The target is a tRNA-binding domain-containing protein from Candidatus Doudnabacteria.

Target sequence: MKFYIKWLKGFAGWTQPLPSGKGGDLRGRSSQNSALAPVMGDFPNVFVGEVLRVDKHPNADRLRLVAVSLGDRLVEPIVCGAFNFDVGDLVVLALPGAQIVRNIHTAEHEPFVLKKATIRGIESQGMICAAFELGAGSLTDKPEIVVVTKPVSPGAQFSSKMLE

Starting binder, a 78-residue miniprotein: LSLDEMEDYMFNPPRPYLSYKEHQEFVFEKFKEMLKSDLPEYDNYSEEQLRELFERFKVMMEVYKKMSPEEKARFRAQ

The predicted pose of the binder on its target:
């Protein structure tokens, strides 16, 4: 019987290869001057994530609260006004500090740096991006976000190739 | 199918344009193909049981893809 089958059936349990010397100590990542910023690729602080849960916003009928997995972490709540996606879909999630290419909500469409925002009483932990906000496509009449159709793992840093 | 081939299907697919849901179903079919060749009692598993094994397999493969070639060889040899 091959080892991966034993692992899947639970006979061997969780076995990690040696040496796996990087244990996840969140204190070392979140509190230190040397914390790694995701500066790799075209879009720092912008990741592909999987939608795990969608709830109604308690204070707004046209908004939803979304939980998005980045693989090793869960980002919630995220306030979103688009309805063109559901649980299981891959979306593009910008975290605070991300530079958004075009502001969808202003006439000038200027770039801006994302900050946490309180929307109808709920502090949103990020923004699920429309194609226009990523520098792709045209402004549309409907509040639609990008659904990533390429096979990308949750947590991957976003790059423009993922839309091609 | 080998674990290395499954890694390619999962993370570098030969069909460049499937939705996430369609890609997951494609990888699940490949996983069942591999499991059928490696597990003599495969035909005793229900579809639901196979999907549970697939969820575990996806977690394992996230770890496997980060292994060095030497670590992968040791993993396969156990």
């Amino acid at each position: 019987m091959k080892f991966y089958i034993k692992w899947l059936k639970g006979f061997a349990g969780w076995t990690q290869p040696l040496p796996s010397g990087k244990g996840g100590d969140l204190r070392g990542r979140s509190s230190q001057n040397s914390a790694l910023a995701p500066v790799m690729g075209d879009f720092p602080n912008v990741f592909v994530g999987e939608v795990l849960r969608v709830d109604k916003h308690p204070n707004a009928d046209r908004l939803r609260l979304v939980a998005v997995s980045l693989g090793d972490r869960l980002v919630e709540p995220i306030v979103c006004g688009a309805f063109n996606f559901d649980v299981g879909d891959l979306v593009v999630l910008a975290l605070p500090g991300a530079q958004i290419v075009r502001n969808i909500h202003t006439a000038e469409h200027e770039p801006f740096v994302l900050k946490k925002a309180t929307i109808r009483g709920i502090e949103s932990q990020g923004m699920i991006c429309a194609a226009f906000e990523l520098g792709a496509g045209s402004l549309t009449d409907k509040p639609e976000i990008v659904v990533v159709t390429k096979p990308v793992s949750p947590g991957a840093q976003f790059s423009s190739k993922m839309l091609e | 199918l080998s674990l290395d081939e499954m890694e390619d299907y999962m993370f570098n697919p030969p069909r460049p344009y499937l939705s996430y849901k369609e890609h997951q179903e494609f990888v699940f079919e490949k996983f069942k193909e591999m499991l059928k060749s490696d597990l003599p009692e495969y035909d005793n598993y229900s579809e639901e049981q196979l999907r549970e094994l697939f969820e575990r397999f996806k977690v394992m493969m996230e770890v496997y893809k980060k292994m060095s070639p030497e670590e992968k060889a040791r993993f396969r040899a156990q």

Every structure and binding outcome here is a computed prediction, not a measurement.

Does E55A+E62I make the binder a better bet? Neither glutamate, both on its third helix, has a steady contact with the target. Predicted binding improves greatly, and this design becomes the parent, the one that further changes build on.

The binder adopts a different pose, with I62 against the target's R73 and L74, and A55 grazing its L52 and V87. Shedding charge probably lets the helix settle onto this largely greasy patch.

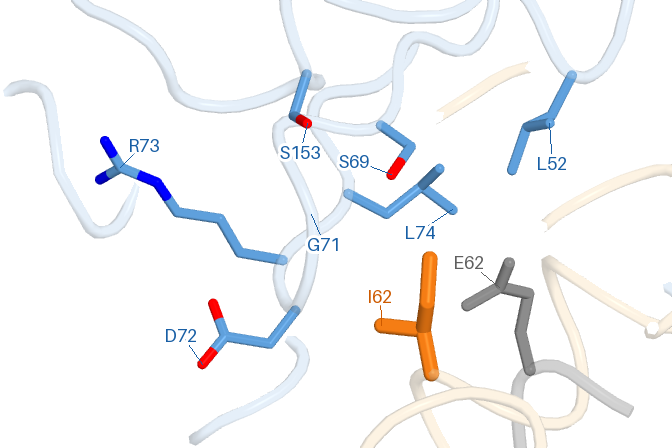
E62I near the target's R73 and L74, with the old side chain gray, the new one orange and target residues blue. These views use one predicted model apiece and draw its polar contacts as dashes; some don't hold up in repeat predictions, and the text doesn't count them.

Does Y20R+L53S+F75M improve affinity? The binder's Y20, on helix 2, hydrogen-bonds to the target's E50 and rests against S153 and P154. Its L53 meets target L8, and its F75, on helix 4, meets target F3. Predicted affinity is far poorer.

No reliable pose emerges. Losing two aromatic rings and a leucine plausibly strips away too much packing, but the blame can't be divided.

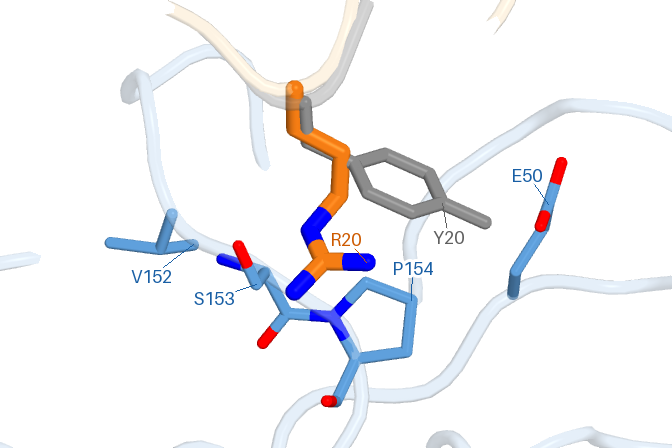
Y20R overlaid on the parent's pose, beside the target's E50, S153 and P154.

Is A55I+I62A predicted to bind more strongly? In the parent, A55 skims the target's L52 and V87, while I62 lies against its R73 and L74. This design appears to bind much more weakly.

The model finds no convincing placement. Isoleucine may crowd position 55, alanine may leave a gap at 62, or both.

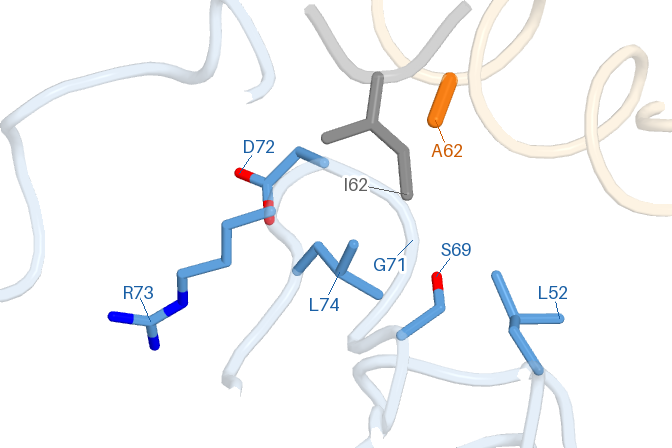
I62A near the target's L52, R73 and L74.

Where does M60K+K66M land relative to the parent? On binder helix 3, M60 nestles against the target's Y4 and W7, and K66 brushes its D72 and R73. It lands far below in predicted binding.

K60 keeps W7 but loses Y4, M66 only grazes D72, and binder contacts around target F3 rearrange. A charge probably suits that aromatic surface less well than methionine does.

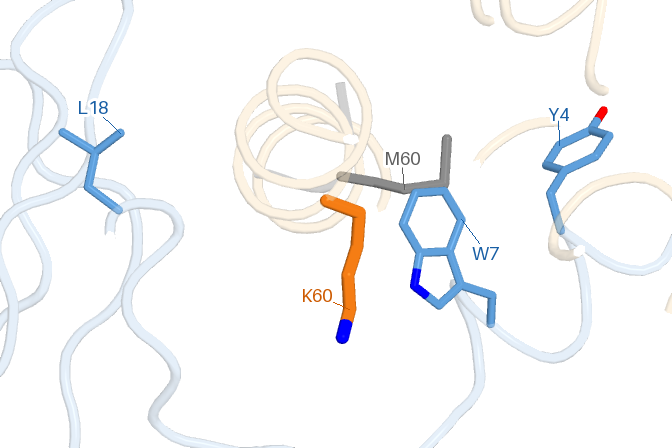
M60K beside the target's Y4, W7 and L18.

Does L39F+K58Q+F75L tighten or loosen the modelled complex? The binder's loop residue L39 touches target I5, its K58 forms a salt bridge with target E50 and leans on L52, and its F75 sits on target F3. The complex loosens sharply.

With no dependable pose, the cause is unclear. Glutamine cannot form the salt bridge, and both hydrophobic swaps alter shapes that may have fitted well.

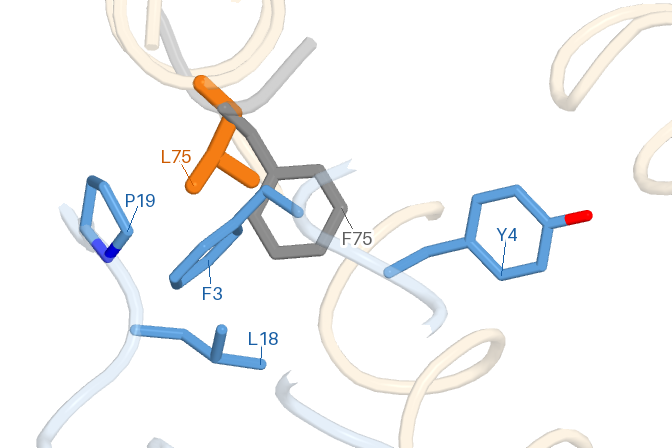
F75L overlaid on the parent's pose, near the target's F3 and L18.

Is M60R+E71D a better prospect? The binder's M60 spans the target's Y4 and W7, while its E71, on helix 4, has no lasting contact. Binding is predicted to drop steeply.

Like lysine, R60 holds W7 and gives up Y4. D71 stays off the interface, and new contacts from the binder's L3, M34 and M61 don't compensate. Charge at 60 is again the likely problem.

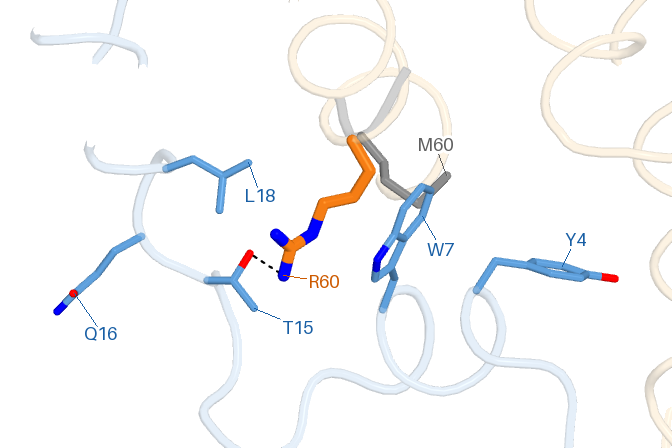
M60R beside the target's Y4, W7 and L18.

Does A55E+I62A raise affinity? It restores the binder's original glutamate where A55 skirts target L52 and V87, and trims the isoleucine lying on target R73 and L74. Computed affinity is much poorer.

E55 sits near the target's similarly charged E50, and A62 loses its hold. The pose shifts, taking binder K58 and V59 off target L52, and binder Y20 off S153. Repulsion and lost packing probably both contribute.

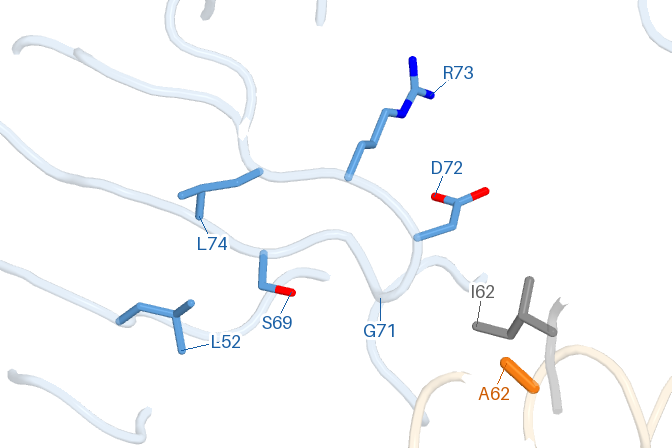
I62A with the target's S69, R73 and L74 around it.

Should we expect stronger binding from E22D+M60F? The binder's E22, on helix 2, makes no steady contact, and its M60 covers target Y4 and W7. No, binding appears weaker.

F60 keeps both partners, binder F57 gains Y4, and D22 remains uninvolved, so the contacts don't explain the decline. Perhaps a rigid ring fits less comfortably than flexible methionine.

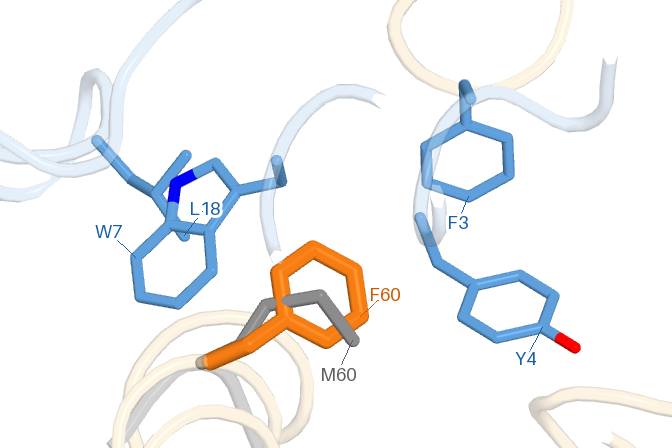
M60F among the target's F3, Y4, W7 and L18.

How does F11Y+E52R compare with the parent? The binder's F11, on helix 1, just reaches target G71, and its E52, on helix 3, just reaches target V87. It comes out ahead in predicted binding and becomes the parent.

R52 forms a salt bridge with the target's D86, and binder A55 now presses on target L52. Y11 still only grazes G71, so placing a positive charge beside an acidic residue is the likelier explanation.

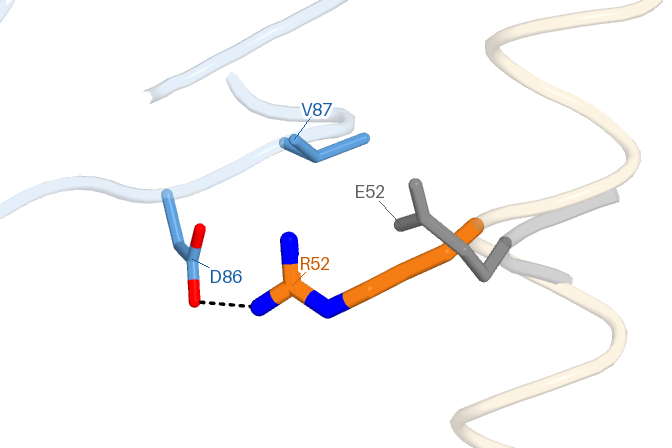
E52R next to the target's D86 and V87.

What does Y20L+R52Y do to the modelled complex? The binder's Y20 hydrogen-bonds to target E50 and lies against L90, S153 and P154, while its R52 pairs with target D86. The complex becomes far looser.

No credible pose is found. Leucine lacks tyrosine's hydroxyl and tyrosine lacks arginine's charge, so either missing polar anchor could be responsible.

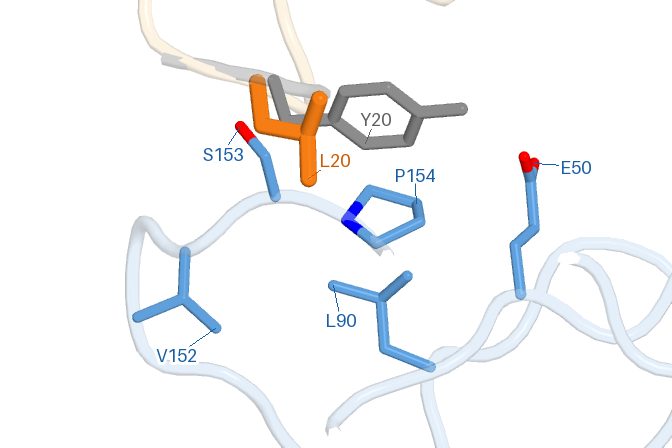
Y20L overlaid on the parent's pose, near the target's E50, L90, S153 and P154.

Would E41D+R56K be a better pick? The binder's loop residue E41 forms a salt bridge with target K9, and its R56, on helix 3, hydrogen-bonds to the backbone of target L8. Predicted binding is about the same, and the parent stays.

D41 preserves the salt bridge, K56 trades the hydrogen bond for packing on L8, and binder L35 gains target Y4. These charge-preserving swaps seem to roughly balance.

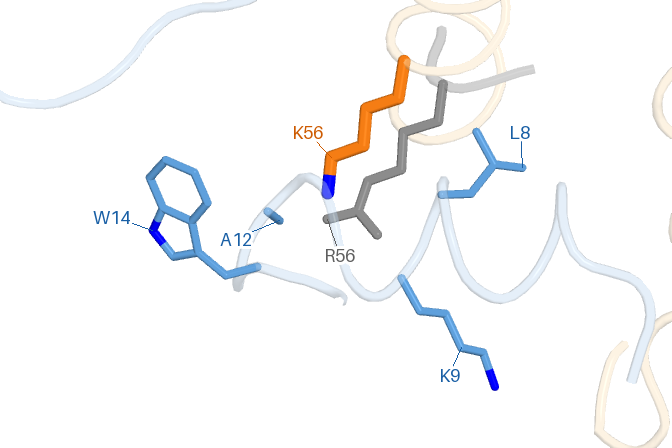
R56K beside the target's L8, K9 and W14.

Does E41D+V59I+V63Y bring better affinity? The binder's E41 pairs with target K9. On helix 3, its V59 touches target L52 and L74, and its V63 has no regular partner. Predicted affinity improves, making this the new parent.

I59 keeps valine's contacts and extends to the target's W7 and R53. Y63 lightly touches target P17, L74 and E76, while D41 now only brushes K9. Fuller packing at 59 is a plausible cause, though no design isolates it.

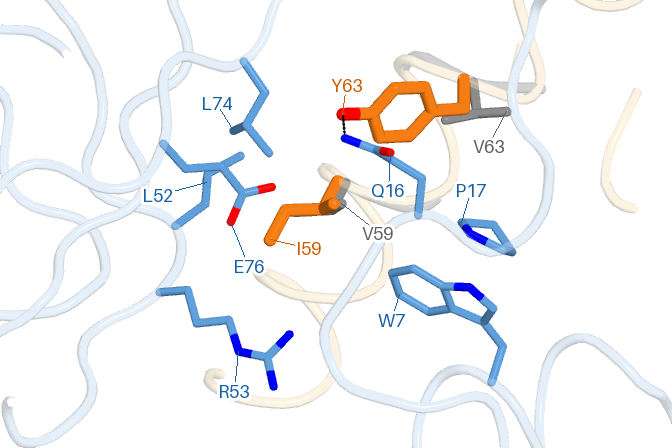
V59I+V63Y among the target's W7, P17, L52, R53, L74 and E76.

Is K58M+M60N expected to bind more strongly? The binder's K58 engages target E50 and L52, and its M60 engages target Y4 and W7. It appears to bind far more weakly.

The model cannot place it with confidence. Methionine forfeits the salt bridge, and short, polar asparagine is probably a poor partner for aromatic rings.

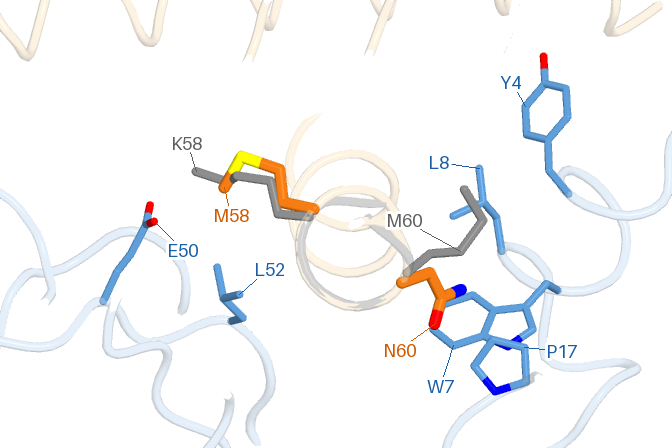
K58M+M60N overlaid on the parent's pose, near the target's Y4, W7, E50 and L52.

Where does I59E+I62K fall against the parent? The binder's I59 sits among target W7, L52, R53 and L74, and its I62 adjoins R73 and L74. Its predicted binding falls far below.

Neither new side chain keeps a steady contact. The pose shifts, and binder R52 loses target D86, K58 loses L52, and Y20 loses S153. Burying charges on this patch is probably too costly.

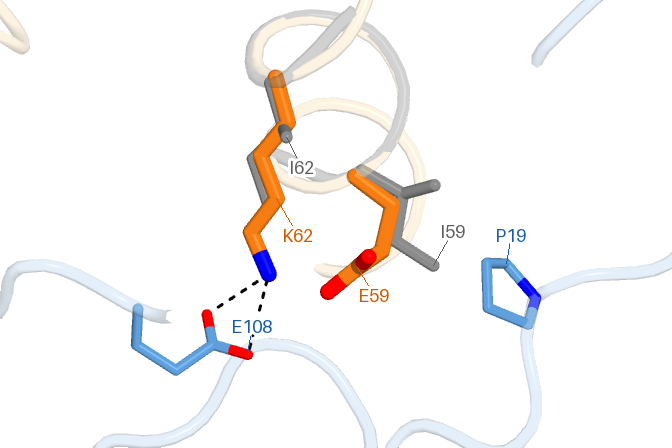
I59E+I62K with the old binder overlaid on the new pose, showing the target's P19 and E108.

Does L3F+Y45N tighten the computed complex? The binder's L3, on helix 1, rests on target Y4, and its loop residue Y45 skims target K9. The complex is about as tight as before, so the parent is kept.

The new phenylalanine touches both F3 and Y4 of the target, while N45 loses touch. Binder F57, F75 and R76 gain contacts and Q78 loses its own, suggesting a reshuffle with little net benefit.

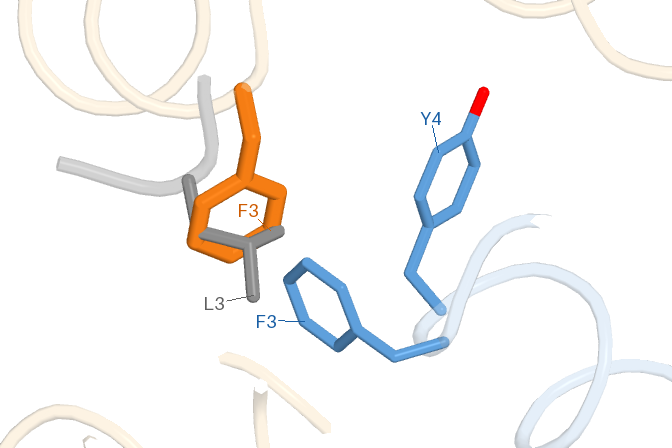
L3F beside the target's F3 and Y4.

Is D38E+L53A a better candidate? The binder's D38, on helix 2, forms a salt bridge with target K2 and a hydrogen bond with Y4, and its L53 lies on target L8. Predicted binding is much the same, and the parent stands.

E38 keeps the salt bridge but exchanges Y4 for I5, and A53 hardly reaches L8. Binder M34 also loses Y4, but F75 picks it up and Y45 settles on target K9, which may offset the losses.

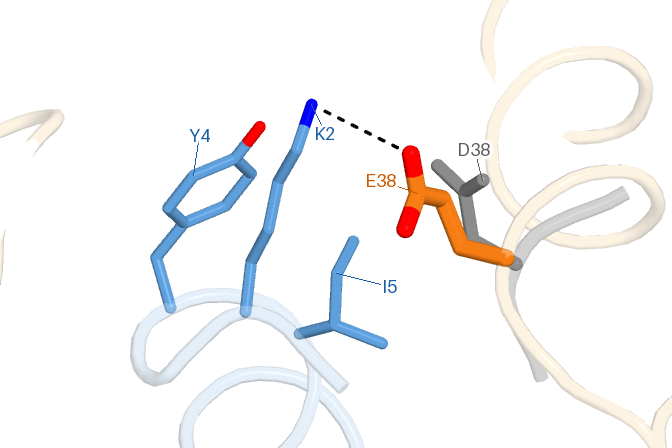
D38E near the target's K2, Y4 and I5.

Does A55E+I59A+F75I give higher affinity? The binder's A55 meets target L52, its I59 meets W7, L52, R53 and L74, and its F75 meets F3 and L18. Predicted affinity is far lower.

E55 packs against the target's L52 and V87 but again approaches E50. A59 retains only L52, and I75 swaps L18 for W7. Repulsion and thinner packing probably outweigh new contacts from binder R56 and M60.

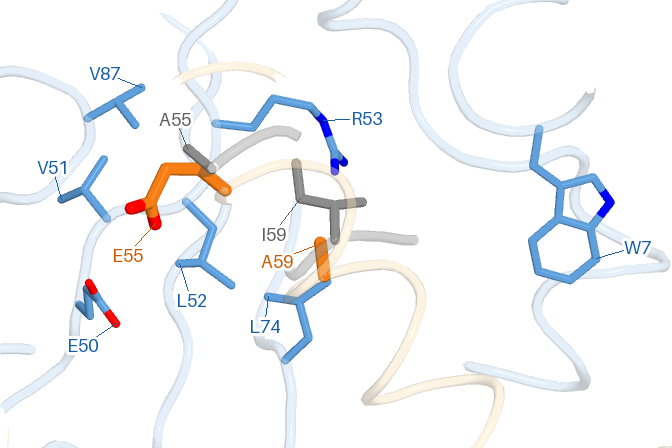
A55E+I59A near the target's W7, E50, L52, L74 and V87.

The best design overall carries F11Y+E41D+E52R+E55A+V59I+E62I+V63Y. It has a confidently modelled interface and is predicted to bind far better than the starting binder.

Final sequence: LSLDEMEDYMYNPPRPYLSYKEHQEFVFEKFKEMLKSDLPDYDNYSEEQLRRLFARFKIMMIYYKKMSPEEKARFRAQ

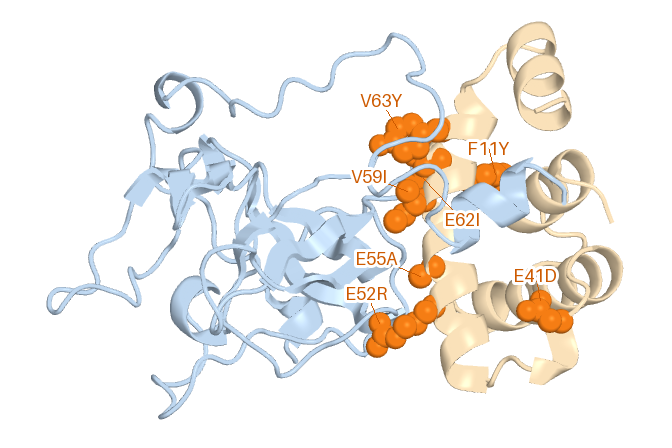
The final complex, with the target pale blue, the binder pale orange and side chains that differ from the start as orange spheres.

The predictions favor a binder whose third helix covers two hydrophobic areas of the target: the helix bearing Y4, W7 and L8, and the strand and loop surface around L52 and L74. That calls for a small, uncharged residue at binder position 55, isoleucines at 59 and 62, and methionine at 60, with F75 from helix 4 covering target F3.

Around this core, they favor matched polar partners: binder Y20 and K58 for target E50, arginine at binder 52 for target D86, and an acid at binder 38 for target K2. Binder positions 3, 41, 45, 53 and 56 look more forgiving. Avoid an acid at 55, charges at 59, 60 or 62, and alanine in place of either isoleucine. Because the changes came in groups, these preferences for individual positions remain inferences.